# Mutating a nanobody against a LytR/AlgR family response regulator

A binder at this site had to solve a problem of mixed chemistry. The surface, formed mostly by strands and adjoining loops, interleaved hydrophobic side chains with acidic and basic ones, so covering a nonpolar patch risked burying a charge without a partner. The target was a LytR/AlgR family response regulator transcription factor from Flavihumibacter, possibly a single domain of it, and the binder was a nanobody of 118 residues. Binding was never measured, and all structures and outcomes were computed predictions.

Target sequence: MRKDIFISSQNRIIRIKPEDIVLVEATREYRQIKTTSKNYLVHTPIIKLESILYPHGFLRVHRKFIIPISRISHVERKHVFLDDLEIPIGYSFYKNFLKQLDILL

Starting nanobody: EVQLVESGGGLVQPGGSLRLSCTASGMIRGVWSTGWYRQAPGNQRELAATIVIGGVLKYADSVKGRFTISRDKNTVYLQMNSLKPEDTAVYYCHLELYVLGGPDINYWGQGTQVTVSS

The predicted pose of the binder on its target:
């Protein structure tokens, strides 16, 4: 985790701590970065957000969702759980998502 | 659909304690945050204490070290110790639910009065 994350918002550049990010959710026009303190809207395409966040321990699990590995409590029935939030894992994302985890058998 | 039932307010002397509780009715899923806001006469509603997803506790600076928030299932508690006259306010229970693909839903209690006066 080498570079810091900054968001341009309303004539300010705001530093965002990766550990505060709970999930990234895409809508039609925006990506919402939902944190434990504030939520931020960015125009950055989700594929670019994915590449920026990957070194910080984030995985894209759906065409609309990027989540931090550190907040995963469990994975069940093609859903990832972040406490009592239930996030679907997209069909085309599932195999790669599992490969990124160190699963002990 | 979801109703918040508050209790525990009242009149106490400075230095006293109160414990607020708030129980949410119904099936609750996707809790983003839950806690307490307060509003003194003539002021805007402000955060007092909240539990955020992942177990993150947040307190207003004015109550740190005196208030303790906790949660047991559908009930959130606020233990208020060493109460001061400036803590006098209506305390509102708050529940924020995350909705997949939609706007988050916010529920508010009707408020319980806390008065700290000698």
């Amino acid at each position: 985790m080498r570079k810091d994350i900054f968001i341009s918002s309303q004539n300010r550049i705001i530093r965002i701590k990766p550990e505060d990010i709970v999930l990234v959710e895409a809508t039609r026009e925006y990506r919402q970065i939902k944190t434990t303190s504030k939520n931020y809207l960015v125009h950055t395409p989700i594929i670019k957000l994915e590449s920026i966040l990957y070194p910080h321990g984030f995985l894209r699990v759906h065409r609309k969702f990027i989540i931090p590995i550190s907040r995963i409590s469990h994975v069940e029935r093609k859903h990832v759980f972040l406490d009592d939030l239930e996030i679907p894992i997209g069909y085309s994302f599932y195999k790669n998502f599992l490969k990124q985890l160190d699963i002990l058998l | 659909e979801v109703q918040l039932v508050e209790s525990g307010g009242g009149l106490v002397q400075p230095g006293g304690s109160l414990r607020l509780s708030c129980t949410a009715s119904g099936m609750i899923r996707g809790v983003w945050s839950t806690g307490w806001y307060r509003q003194a006469p003539g002021n805007q509603r402000e955060l007092a204490a909240t539990i955020v997803i992942g177990g993150v506790l947040k307190y207003a600076d004015s109550v740190k070290g005196r208030f303790t928030i906790s949660r047991d299932k559908n009930t959130v508690y606020l233990q208020m110790n060493s109460l001061k006259p400036e803590d006098t306010a209506v305390y509102y229970c708050h529940l924020e639910l995350y909705v997949l693909g939609g706007p988050d839903i916010n529920y508010w209690g009707q408020g319980t009065q806390v008065t700290v006066s000698s």

Residues were numbered sequentially along each chain, without an antibody numbering scheme. Each mutant was built on and compared with the incumbent, the best design up to that point. Mutated positions always belonged to the nanobody.

## 1. Position 53

With I to P at position 53, in CDR2, the nanobody was predicted to bind more weakly. I53 had rested against the target's V22, D83 and L85, of which proline kept only V22. New polar contacts, including a backbone hydrogen bond to the target's R71, apparently could not replace that packing.

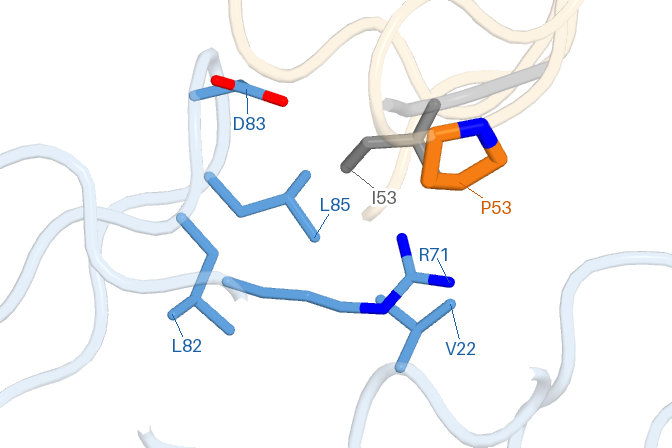
I to P at position 53 beside the target's V22, R71, D83 and L85, with the old side chain gray, the new one orange and target residues blue. Here and below, any dashes link polar atoms that lie close in one sampled model; the discussion ignores those that don't recur across predictions.

## 2. Position 54

Computed binding went down sharply after G to E at position 54. Glutamate retained glycine's backbone hydrogen bond to the target's D83 and added another, but brought its negative charge close to that aspartate. Repulsion probably outweighed the gain.

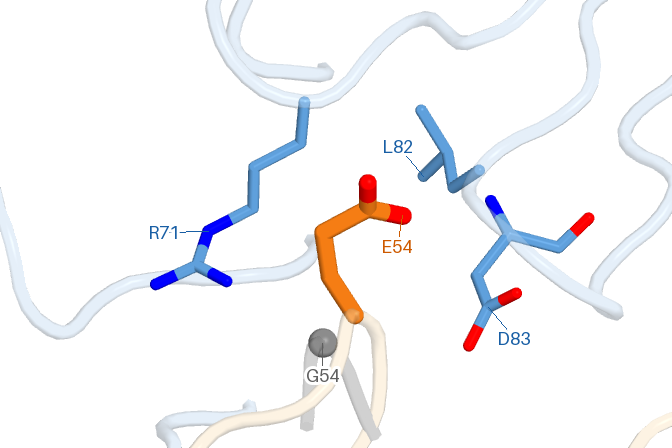
G to E at position 54, with the target's R71, L82 and D83.

## 3. Positions 30 and 100

Combining G to F at position 30 with L to S at position 100 gave an expected weaker binder. In CDR1, F30 only grazed the target's D84, and neighbouring V31 lost its backbone hydrogen bond to that residue. In CDR3, serine exchanged leucine's packing against the target's F65 and P88 for a hydrogen bond to E25. Either mutation could have contributed.

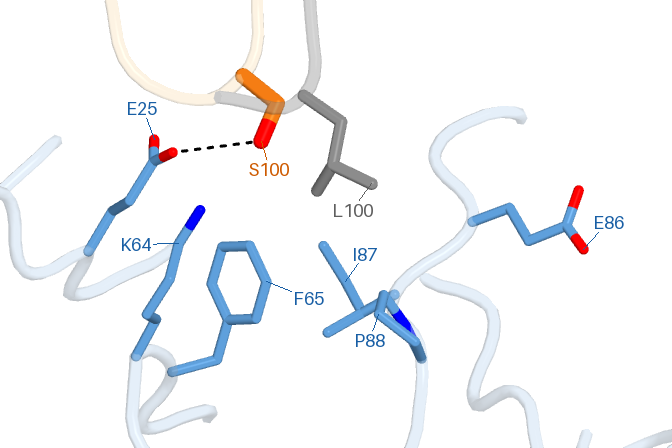
L to S at position 100, with the target's E25, F65 and P88.

## 4. Positions 98 and 100

The mutant carrying Y to R at position 98 and L to M at position 100 was predicted to bind far more weakly. Y98 had hydrogen-bonded to the target's E25 and lain against K34 and L85. The mutant could not be placed reliably on the target, so no new contacts were available to explain the loss.

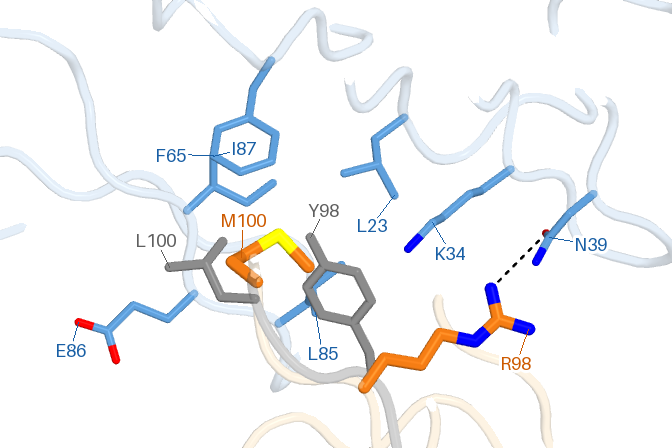
Y to R at position 98 and L to M at position 100, with the target's K34, F65 and L85.

## 5. Positions 29 and 101

R to S at position 29, together with G to Q at position 101, left computed binding essentially unchanged. Serine gave up a marginal contact with the target's D84. Glutamine preserved the backbone hydrogen bond to the target's E25 and added hydrogen bonds to E25, K64 and the A26 backbone, without net benefit.

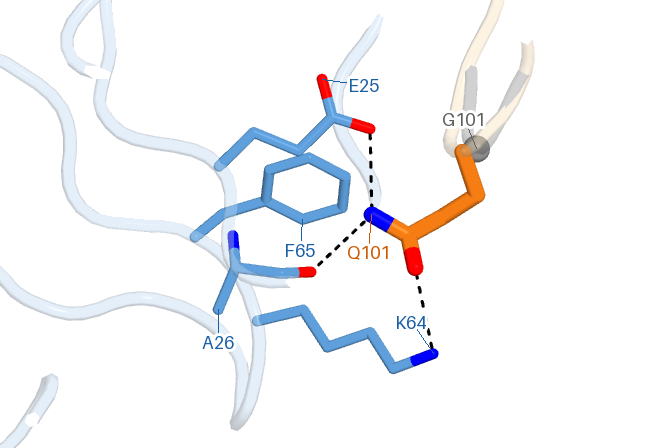
G to Q at position 101, with the target's E25, A26 and K64.

## 6. Position 98

Y to F at position 98 produced an expected weaker binder. The ring kept its neighbours and also reached the target's L23 and I87, but without a hydroxyl it could not hydrogen-bond to E25. That bond seemed to be worth more than the extra nonpolar contact.

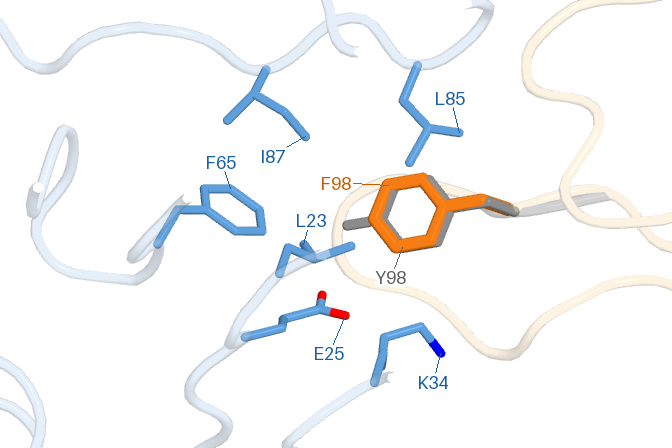
Y to F at position 98, with the target's L23, E25, K34 and I87.

## 7. Position 98

After Y to D at position 98, computed binding went down. Aspartate formed a salt bridge with the target's K34, but faced E25 with a like charge where tyrosine had offered a hydrogen bond. As with phenylalanine, leaving E25 without this partner was a plausible cause.

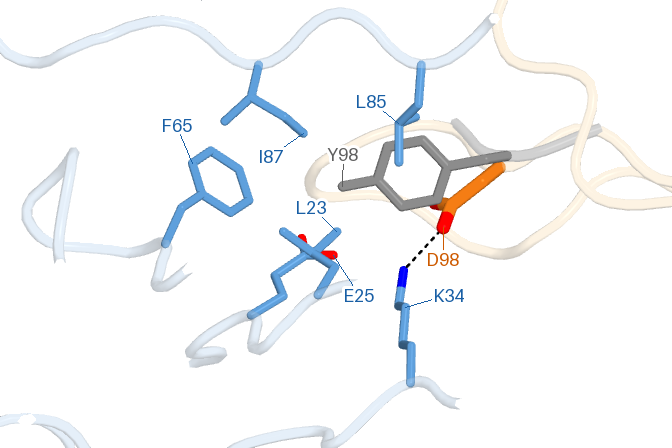
Y to D at position 98, with the target's E25, K34 and L85.

## 8. Positions 30 and 100

G to T at position 30 and L to V at position 100 together made the nanobody a much weaker predicted binder. Threonine settled against the target's L85, while the shorter valine kept F65 but lost P88. The nanobody's V31 and I53 also lost contacts with the target's D84 and D83, respectively. The cost could not be assigned to either mutation.

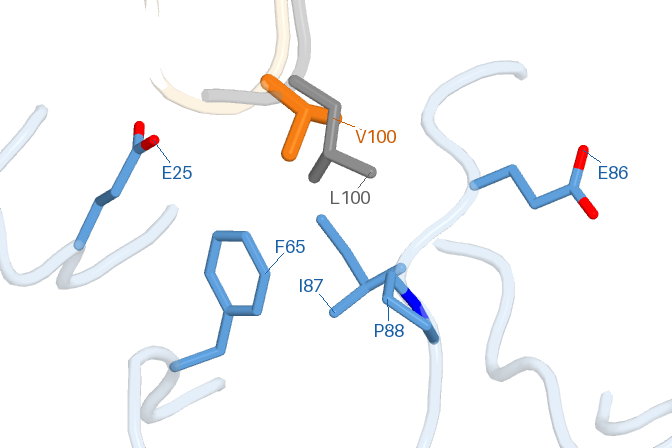
L to V at position 100, with the target's F65 and P88.

## 9. Position 30

The G to P mutation at position 30 was predicted to weaken binding. Proline pressed against the target's D84 and L85, which glycine had only brushed, but the nanobody lost V31's hydrogen bond to D84 and W32's contact with L85. As V31 had been disturbed alongside F30 and T30 too, the loop may have needed glycine's small size or backbone freedom.

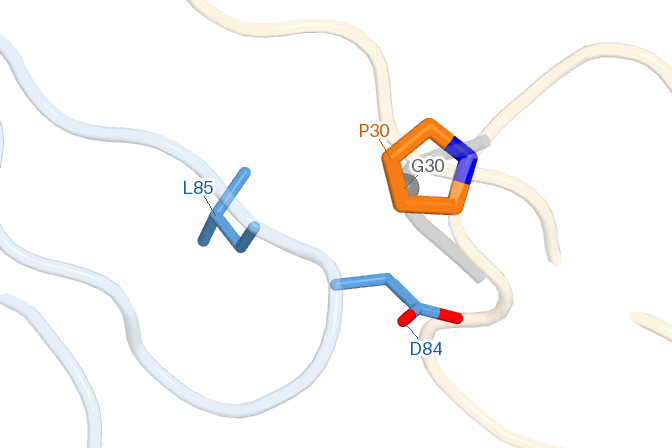
G to P at position 30, with the target's D84 and L85.

## 10. Positions 34 and 57

Computed binding held level with T to R at position 34 and L to T at position 57. Neither original residue had touched the target consistently, nor did T57. The nanobody's R34 formed a salt bridge with the target's D84, but the pair brought no advantage.

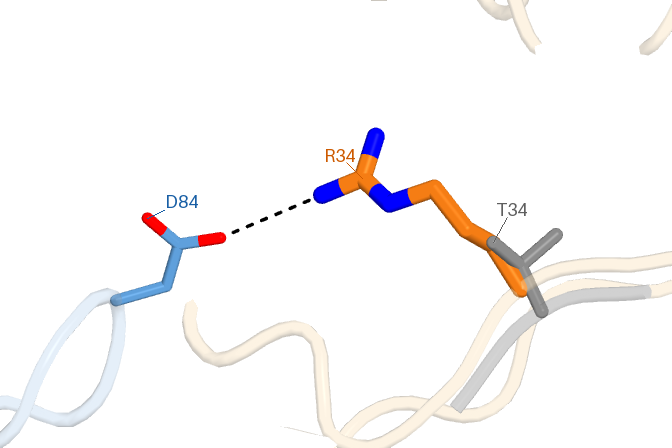
T to R at position 34, with the target's D84.

## 11. Position 52

With V to R at position 52, the nanobody was expected to be a far weaker binder. Valine had fitted against the target's T36, whereas arginine made only glancing contact with T36 and S37. A long, charged side chain probably suited this spot poorly, with no acidic partner in contact.

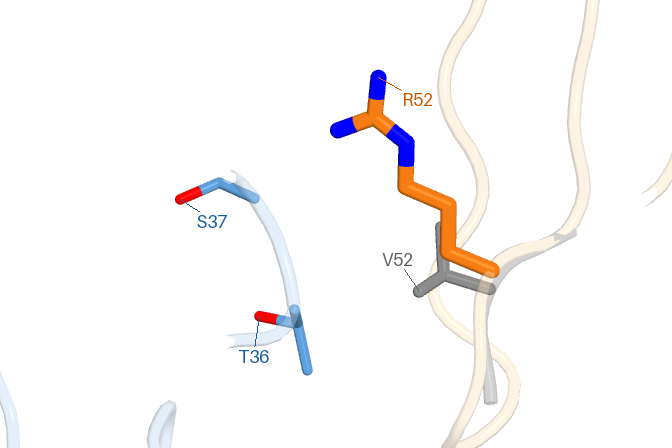
V to R at position 52, with the target's T36 and S37.

## 12. Position 100

L to H at position 100 made no appreciable difference to predicted binding. Histidine stayed against the target's F65, exchanged P88 for I87 and hydrogen-bonded to the E86 backbone, suggesting that leucine's exact contacts were replaceable.

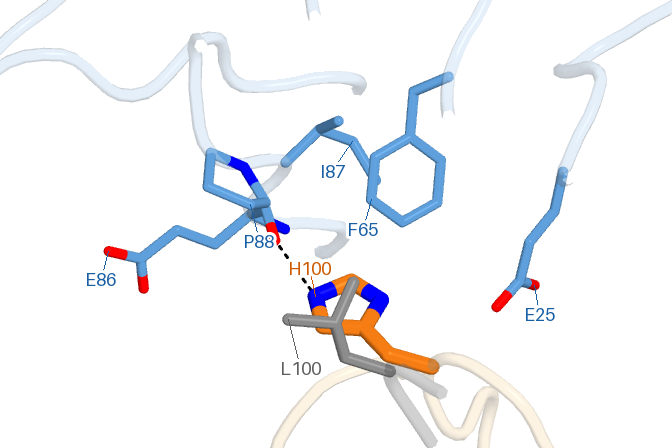
L to H at position 100, with the target's F65, E86 and I87.

## 13. Position 100

The mutant with L to E at position 100 was predicted to bind about as tightly as the incumbent. Glutamate kept contact with the target's F65, and a salt bridge to K64 may have offset its closeness to acidic E25. The nanobody's V31 lost its hydrogen bond to the target's D84 while its R71 gained a salt bridge there, so that loss was not always costly.

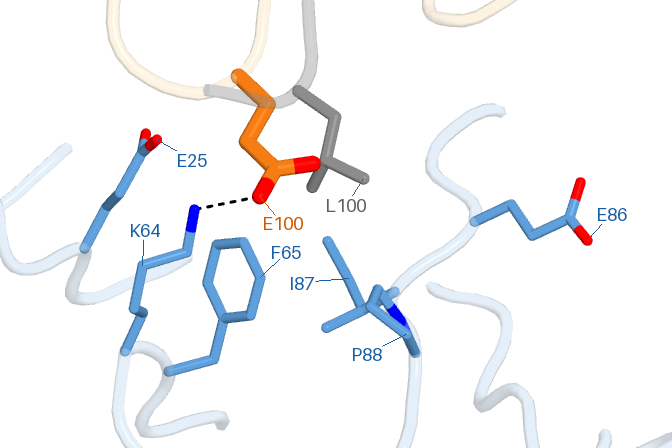
L to E at position 100, with the target's E25, K64 and F65.

## 14. Position 30

G to F at position 30, made alone, sent computed binding steeply down. No dependable bound arrangement emerged, which was consistent with a need for glycine here. The contacts did not explain why the same mutation had cost less when paired with S100.

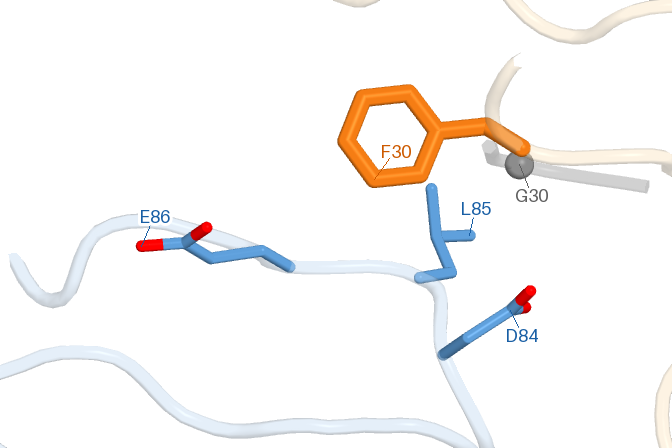
G to F at position 30, with the target's D84, L85 and E86.

## 15. Position 54

With G to F at position 54, the nanobody was predicted to bind more tightly, and this mutant became the incumbent. The backbone hydrogen bond to the target's D83 survived, and the ring lay against the target's V22, R71, L82 and D83. It probably covered surface that glycine had left open, without the repulsion that glutamate had introduced.

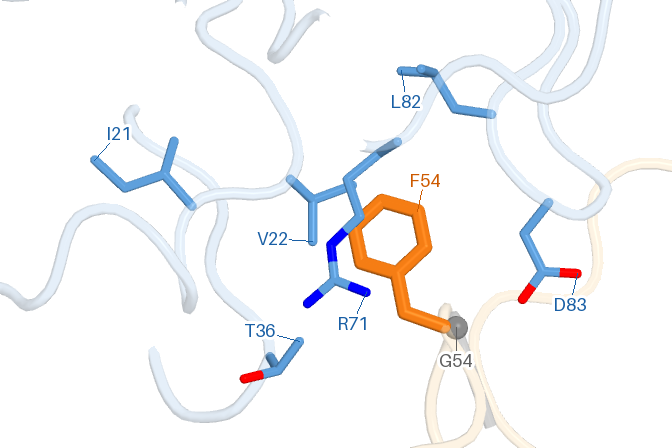
G to F at position 54, with the target's V22, R71, L82 and D83.

## 16. Position 105

On the F54 incumbent, I to V at position 105 left computed binding about the same. Neither side chain made lasting contact with the target, which probably explained the indifference.

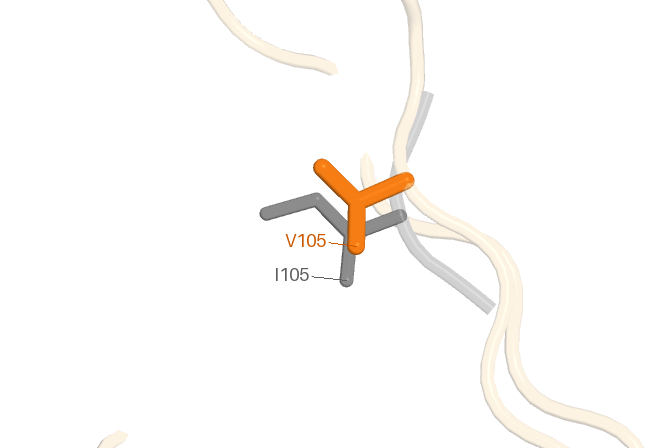
I to V at position 105, with no target residue near enough to be drawn.

## 17. Position 100

L to F at position 100 gave a binder expected to match the incumbent. Phenylalanine met the target's F65 and P88 just as leucine had, while the nanobody's W32 lost contact with the target's L23. The larger ring found no new partner.

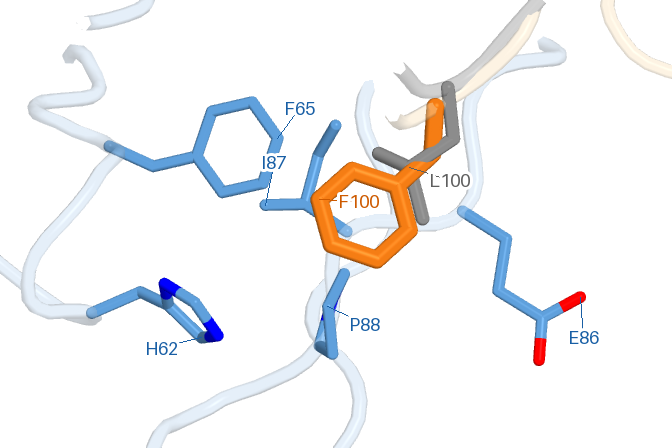
L to F at position 100, with the target's F65 and P88.

## 18. Positions 34 and 104

Computed binding went up with T to R at position 34 and D to N at position 104, and both mutations were carried forward. The nanobody's R34 made no stable target contact this time. Asparagine replaced a salt bridge to the target's K34 with only faint contact, and Y98 also lost touch with that lysine. These contacts did not explain the gain, and neither mutation was tested alone.

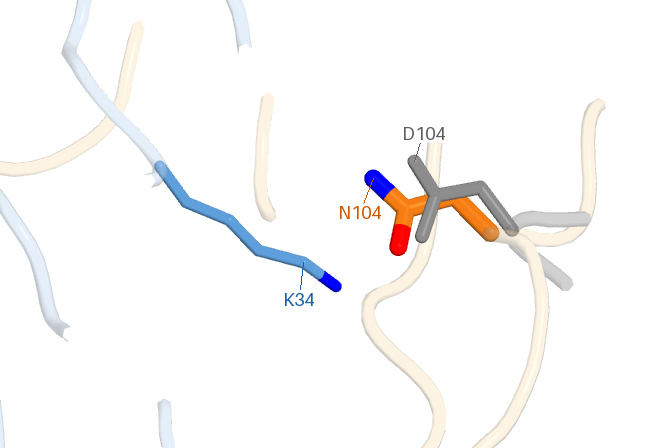
D to N at position 104, with the target's K34.

## The resulting design and the demands of the site

The best design carried R34, F54 and N104. It had a confidently modelled interface and was predicted to bind far more tightly than the starting nanobody.

Final nanobody: EVQLVESGGGLVQPGGSLRLSCTASGMIRGVWSRGWYRQAPGNQRELAATIVIFGVLKYADSVKGRFTISRDKNTVYLQMNSLKPEDTAVYYCHLELYVLGGPNINYWGQGTQVTVSS

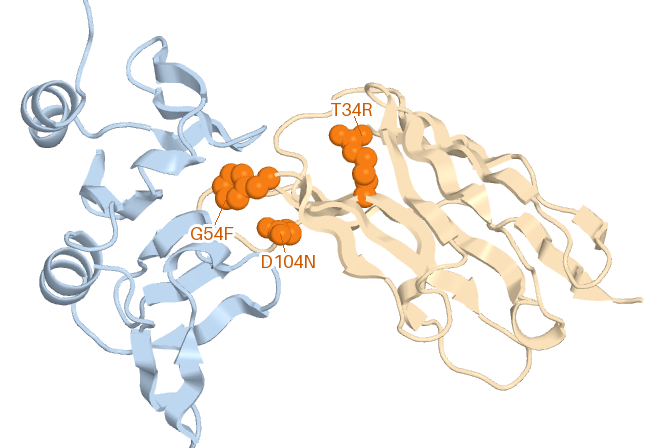
The whole final complex, with the target pale blue, the nanobody pale orange and the side chains that differ from the start as orange spheres.

The predictions favored a nonpolar CDR2, with compact V52 against the target's T36, I53 against V22 and L85, and aromatic F54 beside V22, R71 and L82. In CDR1 they favored glycine at position 30, where the backbone hydrogen-bonded to the target's D84. The nanobody's W32 covered the target's V22, L23, K34 and L85, although it was never varied. In CDR3, position 98 was best served by tyrosine, combining a ring with a hydroxyl for the target's E25. Position 100 accepted L, H, E or F, each touching the target's F65.

The predictions argued against replacing G30, proline at 53, arginine at 52, removing the hydroxyl at 98, and acidic side chains facing the target's D83 from position 54 or E25 from position 98. Extra hydrogen bonds and salt bridges were no dependable route to tighter computed binding. The only single mutation that improved it added an uncharged ring while preserving an existing backbone hydrogen bond.